Designing a minibinder against the ribonuclease P protein component

Target, the ribonuclease P protein component: MRYRPLRHNSEFGRVYARGKAYVDHALVLYVLKTRAKQTRVGLTATKKVGCAVQRNRARRVMKAAIDEHLDYNIGGYNLIFVARAATPRLKSWQVSRAVARLFRAAGLPDKALRPDAPPPASRPPRRPSGPAPEDAAP

Starting binder: MNEALYRFLRRRGYSEEEARKLSNPESAEDERELRRLFRQMREARGDPYAEEIVEEKIYHYLMFLRERSDGDFEIF

Predicted structure:
């Protein structure tokens, strides 16, 4: 991983308060654009997710998905990925799809979409599942 | 303690303990960020989608404050 970790608690607070949140069933992504040259990343799982084992699994499946999609050359962001209650029960490919959706919504470069990206080994067939426009506010 | 913020939190359904913690920030930085969050909530009023987003932000900030003191926060 070439991006730098978020290391200080105040960095997390600033991202939550000042960053833009993108919400998916599988996880939440906070994005704060910065003037730093390097992107910093945090992963969190609150007690709302479950016990320590479940929180650890949630972080592991998110980390794998982030490593698949986050280009290490991206710079100038502080990112926080927050697990939700569903995260530890989802399969890695489901979390990977959620990260892809969140990157698209946030306008982040997705290295899995580059022409030289390795083909996925055993994932379900892709379909053009751009979300149906059911996100109209009720 | 910021009384206006406390009353706002109680009206939004936060418990007395939660409202006291959020309205008595431990640092000037926390106070600034909480005021920013509640400004965002007021600006989101009347837009259910925007309100949901800001409520998630406030919830995560509250959990960040609690976990910071408990040391249960993981960083990669």
């Amino acid at each position: 991983m070439r991006y730098r970790p978020l290391r200080h608690n105040s960095e997390f607070g600033r991202v939550y308060a000042r960053g833009k949140a993108y919400v998916d069933h599988a996880l939440v992504l906070y994005v704060l654009k910065t003037r730093a040259k390097q992107t910093r990343v945090g992963l969190t799982a609150t007690k709302k997710v479950g016990c320590a084992v479940q929180r650890n699994r949630a972080r592991r499946v998110m980390k794998a998905a982030i490593d698949e999609h986050l280009d290490y050359n991206i710079g100038g962001y502080n990112l926080i990925f927050v697990a939700r209650a569903a995260t530890p029960r989802l399969k890695s490919w489901q979390v990977s799809r959620a990260v892809a959706r969140l990157f698209r919504a946030a306008g982040l470069p997705d290295k899995a979409l580059r022409p030289d990206a390795p083909p996925p080994a055993s994932r379900p067939p892709r379909r053009p599942s751009g979300p149906a426009p059911e996100d109209a506010a009720p | 303690m910021n009384e206006a913020l406390y009353r706002f939190l109680r009206r939004r359904g936060y418990s007395e303990e939660e409202a006291r913690k959020l309205s008595n920030p431990e640092s000037a930085e926390d106070e600034r960020e909480l005021r920013r969050l509640f400004r965002q909530m007021r600006e989101a009023r009347g837009d259910p989608y925007a309100e949901e987003i800001v409520e998630e932000k406030i919830y995560h900030y509250l959990m960040f404050l609690r976990e910071r003191s408990d040391g249960d926060f993981e960083i990669f």

All structures and binding changes described here are computational predictions, not experimental observations.

1. K57Y/F64N appears to impair predicted binding to the target. In the starting binder, K57 on helix 4 hydrogen-bonds to the backbone of target A17 and G19 and lies against Y30. Further along that helix, F64 covers target N9, F12, G13 and Y16. The variant cannot be placed reliably, so its contacts are unknown. Losing either the lysine's amino group or the nonpolar ring could be responsible. The starting binder remains the working design.

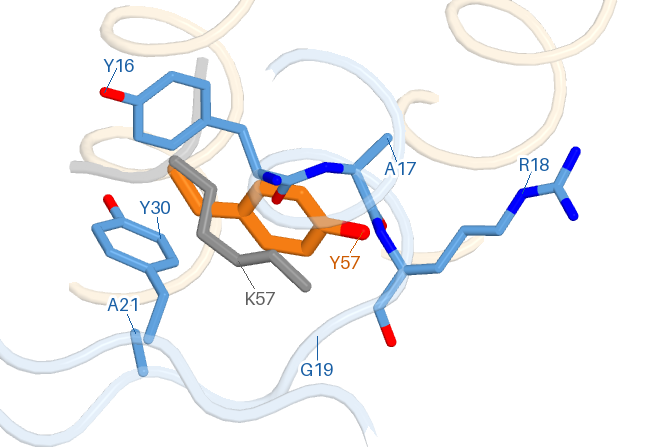
K57Y laid onto the earlier design's pose near target A17, G19 and Y30, with the old side chain gray, the new one orange and target residues blue. Each close-up shows one of several predicted models, with close polar atoms joined by dashes; the discussion ignores those that don't recur across predictions.

2. There is reason to expect that Q40V/E56I/H60V makes binding weaker. Binder Q40, on helix 3, hydrogen-bonds to the backbone of target A17. On helix 4, E56 forms a salt bridge with target R84, while H60 nestles among target Y16, V28, Y30 and V82 and hydrogen-bonds to Y30. Aliphatic side chains cannot supply these polar interactions, but the variant's pose is uncertain and no single substitution can be blamed. None is kept.

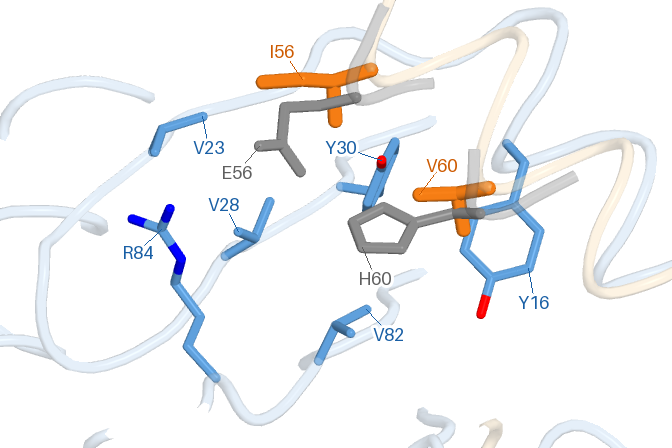
H60V and E56I laid onto the earlier design's pose, with target Y16, V28, Y30, V82 and R84.

3. With E33N introduced, predicted affinity rises sharply. The glutamate, on binder helix 3, touches target A17 and R18 and forms a salt bridge with the latter. Asparagine keeps only the A17 contact, and binder E29 now meets target S10. A shorter, neutral side chain may let the helix settle more favorably, although the contacts alone do not explain so large a gain. This variant becomes the working design.

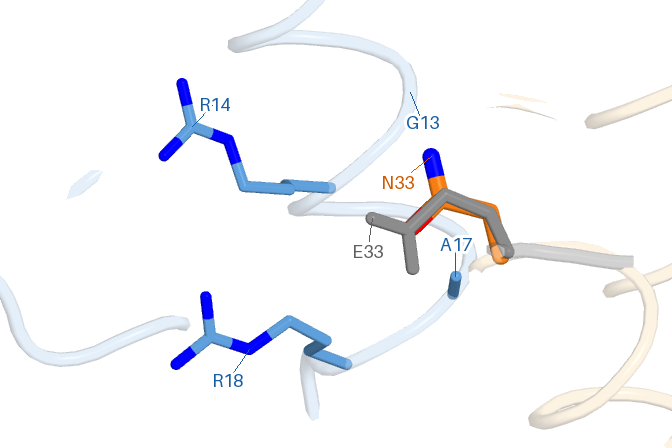
E33N beside target G13, R14, A17 and R18.

4. The modeled complex suggests that F64T loosens binding relative to the working design. Threonine still reaches target Y16, and its backbone hydrogen-bonds to target N9, but the ring's packing against N9, F12 and G13 is gone. Binder K57 also loses touch with target Y30. A small, polar, β-branched residue probably covers this partly aromatic patch poorly, and the substitution is dropped.

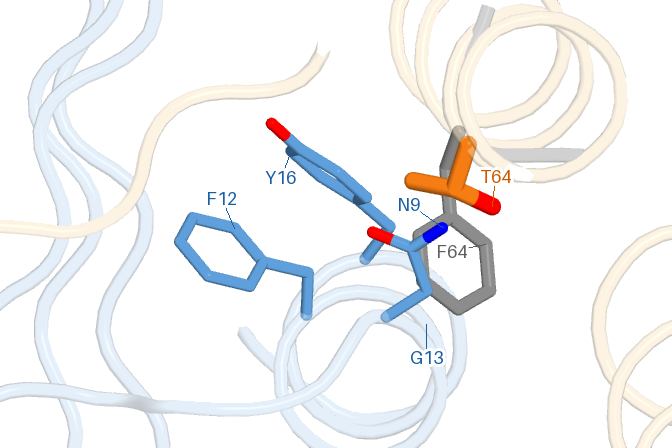
F64T beside target N9, F12, G13 and Y16.

5. For R36D/L37F/F73I, the predicted outcome is a loss of affinity. On binder helix 3, aspartate removes the positive charge that R36 holds near target R18, but makes no lasting contact itself. F37 meets target A17 as the leucine does. In the binder's terminal loop, F73 rests on target F12 and T44, whereas isoleucine only grazes target N9. The salt bridge from binder E29 to target R14 also disappears. Any relief of repulsion seems outweighed, and the working design stands.

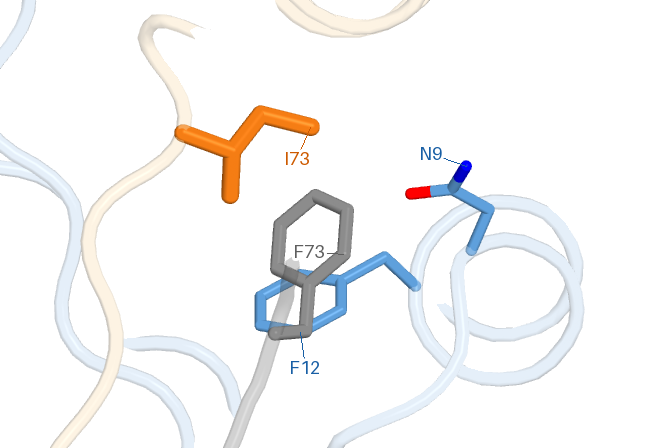
F73I near target N9 and F12, with the old binder laid onto the new pose.

6. In the model, N33M/E67Y renders the binder far less sticky toward the target. Methionine spreads across target R14, A17 and R18, where asparagine meets only A17. On binder helix 4, E67 brushes target K47, and tyrosine finds no stable partner. The binder's terminal loop even gains contacts with target L43 and I66, so the contacts do not account for the decline. Both substitutions are discarded.

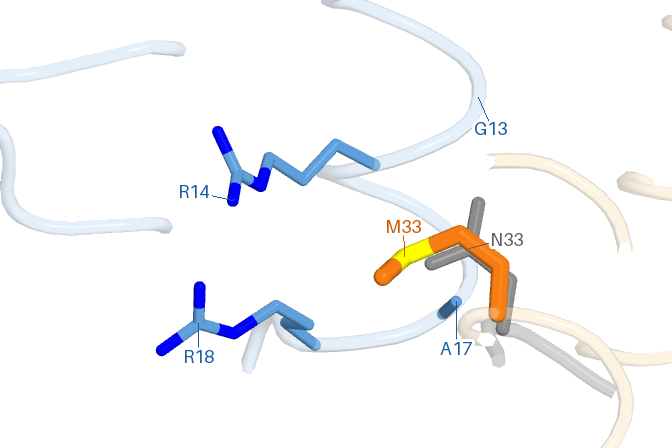
N33M beside target G13, R14, A17 and R18.

7. E29Y appears to weaken predicted binding. Both side chains at this position on binder helix 3 touch target S10, but only glutamate forms a salt bridge with target R14. Since no other contact changes, the missing charge pair is the likely cause. E29 is retained.

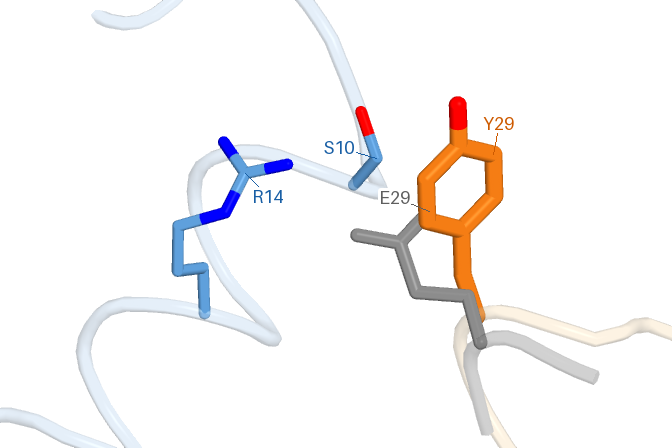
E29Y beside target S10 and R14.

8. N33G/L37F/Y61F can be expected to make binding much weaker. In the working design, N33 and L37 both lean on target A17, and Y61 on helix 4 lies against target G13 and Y16. No dependable pose emerges for the variant. Glycine may destabilize helix 3, but its effect cannot be separated from the added bulk at 37 or the lost hydroxyl at 61. The variant is set aside.

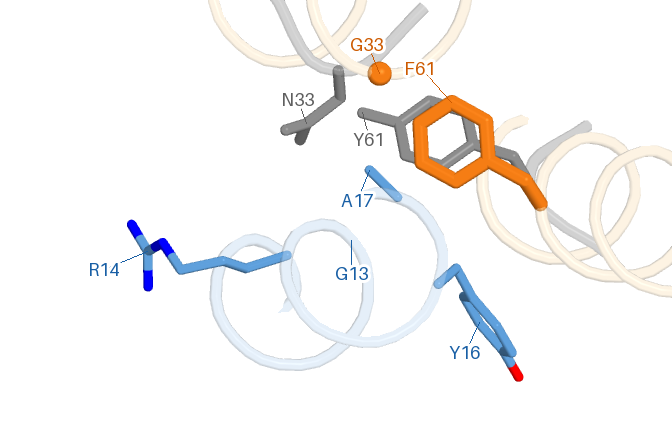
Y61F and N33G with target G13, R14, Y16 and A17.

9. With N33F/M63R/F64Y introduced, computed affinity falls steeply. Beforehand, binder N33 touches target A17, binder M63 touches target T46, and binder F64 occupies the patch around target F12 and Y16. The model cannot settle on a placement for the variant. Extra bulk at 33, a positive charge facing a basic target and a hydroxyl on the ring at 64 are all plausible liabilities. The working design is unchanged.

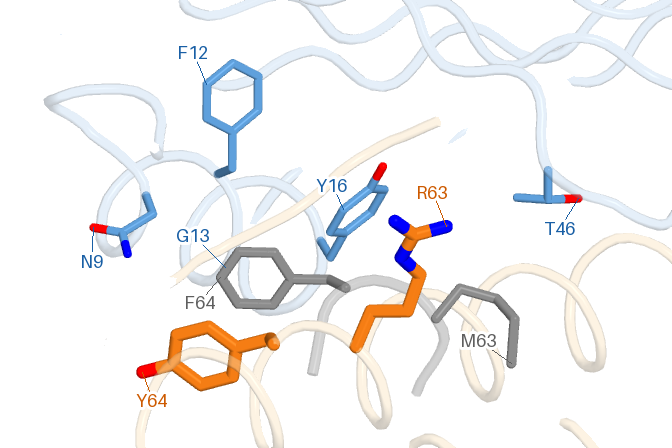
F64Y and M63R with target N9, F12, Y16 and T46.

10. The modeled complex suggests that N33G/F73I greatly loosens binding. Glycine scarcely reaches target A17, against which asparagine packs. Isoleucine at binder position 73 does touch target F12, and binder Y61 gains contact with target A17. A more flexible helix 3, the loss of an aromatic partner for target F12, or both may underlie the result. Neither substitution is carried forward.

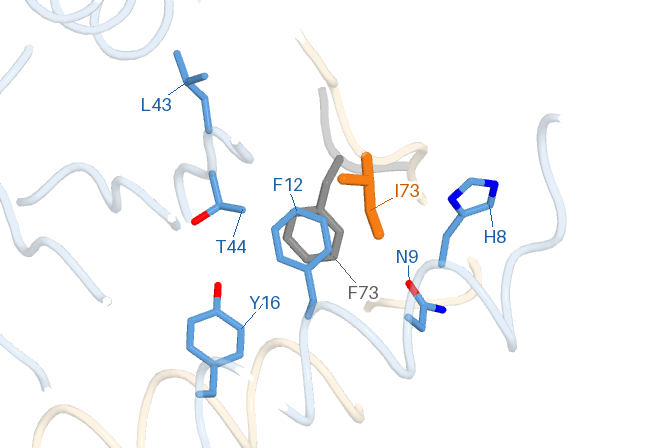
F73I with target H8, N9, F12 and T44.

11. The prediction for K57Q is a large loss of affinity. Glutamine preserves the lysine's packing against target A21 and Y30, but hydrogen-bonds to the target backbone at Y16 instead of G19. Among other shifts, binder Q40 loses its bond to target A17, and binder M63 leaves target T46. The lysine's reach and charged tip, well suited to backbone carbonyls, seem to matter beyond packing alone. K57 stays.

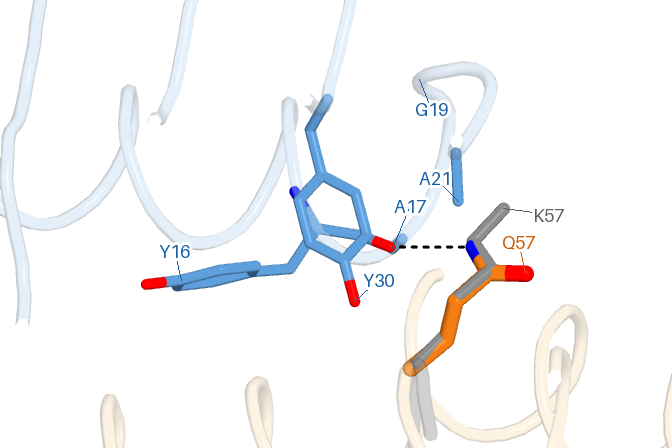
K57Q with target Y16, G19, A21 and Y30.

12. N33I/H60L/I75L is predicted to leave the binder much less sticky. The residues replaced are N33 against target A17, I75 against target F12, and H60 among target Y16, V28, Y30 and V82. Leucine can reproduce neither the histidine's flat ring nor its hydrogen bond to target Y30. That is only a possible cause, since the substitutions come together and the new pose is unreliable. All are dropped.

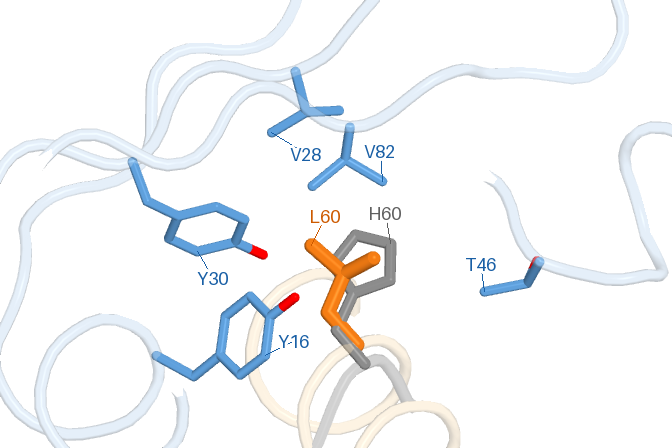
H60L with target Y16, V28, Y30 and V82.

13. E29F appears to impair binding in the model. Like tyrosine before it, phenylalanine keeps the contact with target S10 and forfeits the salt bridge to target R14. Binder I75 also parts from target F12. The agreement between the two aromatic substitutions suggests that the negative charge is what counts here, and E29 again remains.

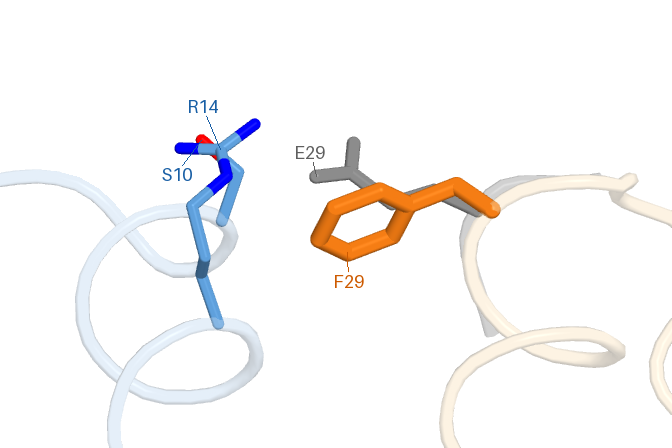
E29F beside target S10 and R14.

14. There is reason to expect that F64L/D72E makes binding stronger. Leucine gives up the ring's contact with target G13 but holds N9, F12 and Y16, and its backbone hydrogen-bonds to N9. Binder R68 gains a hydrogen bond to target N9 too, and binder F73 reaches target H8. Loop position 72 makes no persistent contact with either acid in place. A better fit by leucine is therefore the likelier explanation, though it is not tested alone. Both substitutions enter the working design.

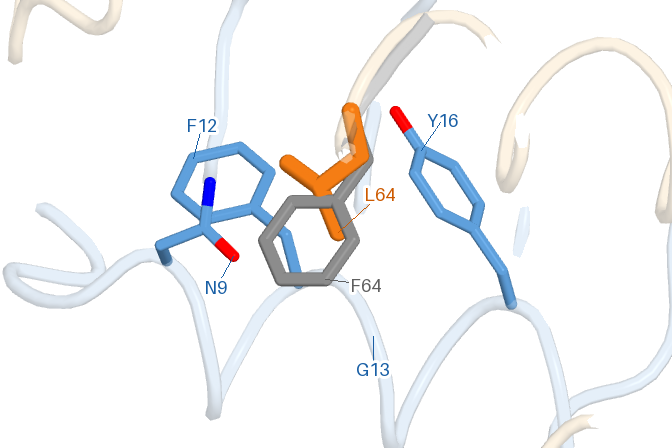
F64L beside target N9, F12, G13 and Y16.

15. With K57D/F73I introduced, predicted affinity drops sharply. In the working design, K57 bonds to the backbone of target G19 and rests on Y30, while binder F73 lies against target H8, N9 and F12. The variant has no trustworthy pose. A short, negative aspartate cannot donate the lysine's hydrogen bond, which fits the sensitivity seen with K57Q, but losing the ring at 73 may also contribute. The pair is rejected.

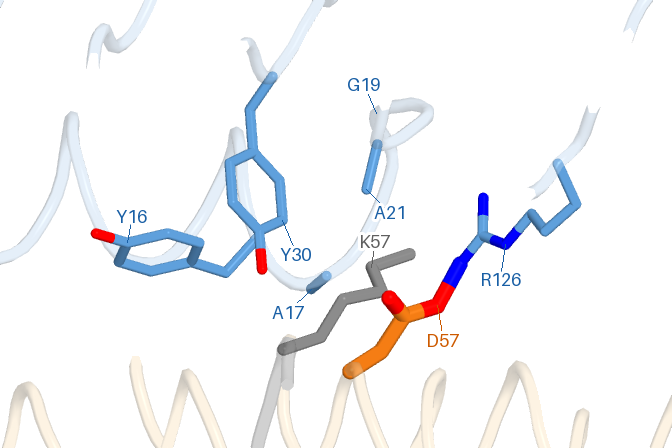
K57D with target Y16, A17, G19, Y30 and R126.

16. The modeled complex suggests that L64I loosens binding greatly. Isoleucine touches target N9, F12 and Y16 just as leucine does, yet the backbone hydrogen bond to N9 is lost. Binder R68 also loses its bond to N9, and binder H60 separates from target Y30. A salt bridge gained between binder E74 and target R59 does not compensate. Branching next to the backbone, shared with threonine, may disturb the seating of helix 4. L64 is kept.

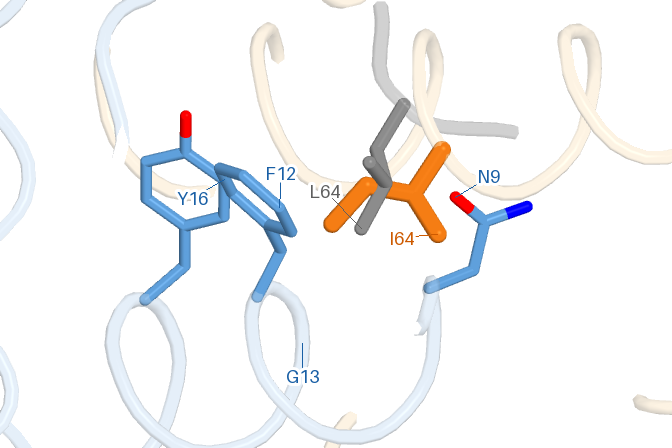
L64I beside target N9, F12, G13 and Y16.

17. For E56I/M63Q/E67S, all on binder helix 4, the predicted outcome is a gain of affinity. In the working design, E56 only skims target V28, Y30 and R84, whereas isoleucine finds a nonpolar partner in target V23. Glutamine maintains the methionine's contact with target T46. Serine hydrogen-bonds to target N9, where E67 has no regular partner, and binder K57 gains contact with target A21. The credit cannot be divided, and E56I also occurs in the rejected second variant, so context may matter. All three are adopted.

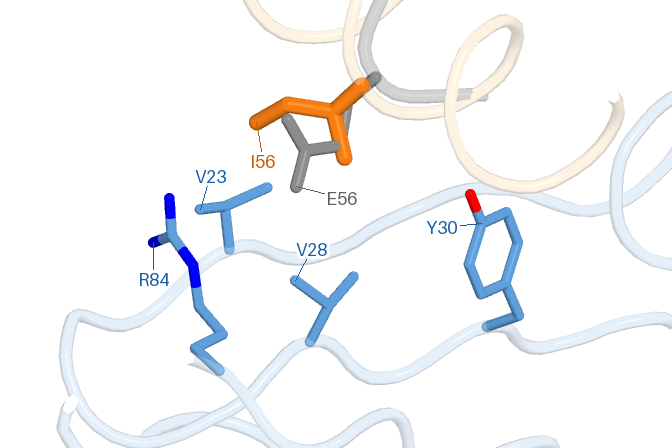
E56I with target V23, V28, Y30 and R84.

The best design overall carries E33N/E56I/M63Q/F64L/E67S/D72E. It has a confidently modeled interface and is predicted to bind far better than the starting binder.

Final binder: MNEALYRFLRRRGYSEEEARKLSNPESAEDERNLRRLFRQMREARGDPYAEEIVEIKIYHYLQLLRSRSDGEFEIF

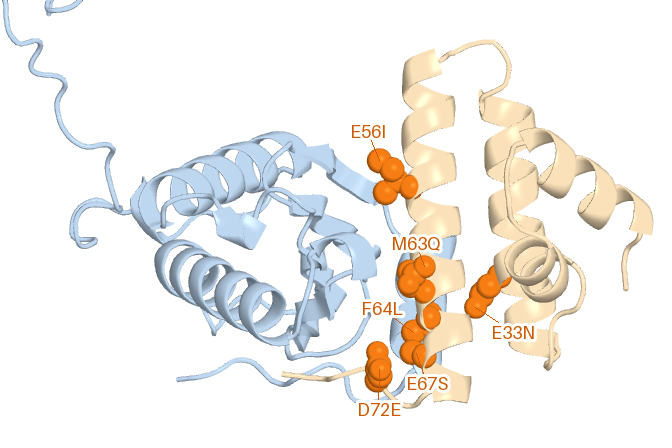
The final complex, with the target pale blue, the binder pale orange and side chains that differ from the start shown as orange spheres.

The predictions favor an interface carried mainly by binder helix 4. Position 57 prefers lysine, which reaches the target backbone around G19 while lying against Y30. Position 64 is best served by leucine against target N9, F12 and Y16, and the β-branched threonine and isoleucine are disfavored. Histidine at 60 combines packing with a hydrogen bond to target Y30, although its aliphatic replacements are tested only alongside other substitutions. With the same caution, the models support a nonpolar residue at 56 beside target V23 and a small polar one at 67 beside target N9.

On binder helix 3, the predictions favor glutamate at 29, opposite target R14, and asparagine at 33, against target A17. In the terminal loop they favor keeping phenylalanine at 73 near target F12, though isoleucine there is never tried alone. They argue against replacing the charge at 29 with a ring or exchanging K57 for a shorter neutral or acidic residue, and every combination that puts glycine or a bulky hydrophobic residue at 33 is predicted to bind far more weakly.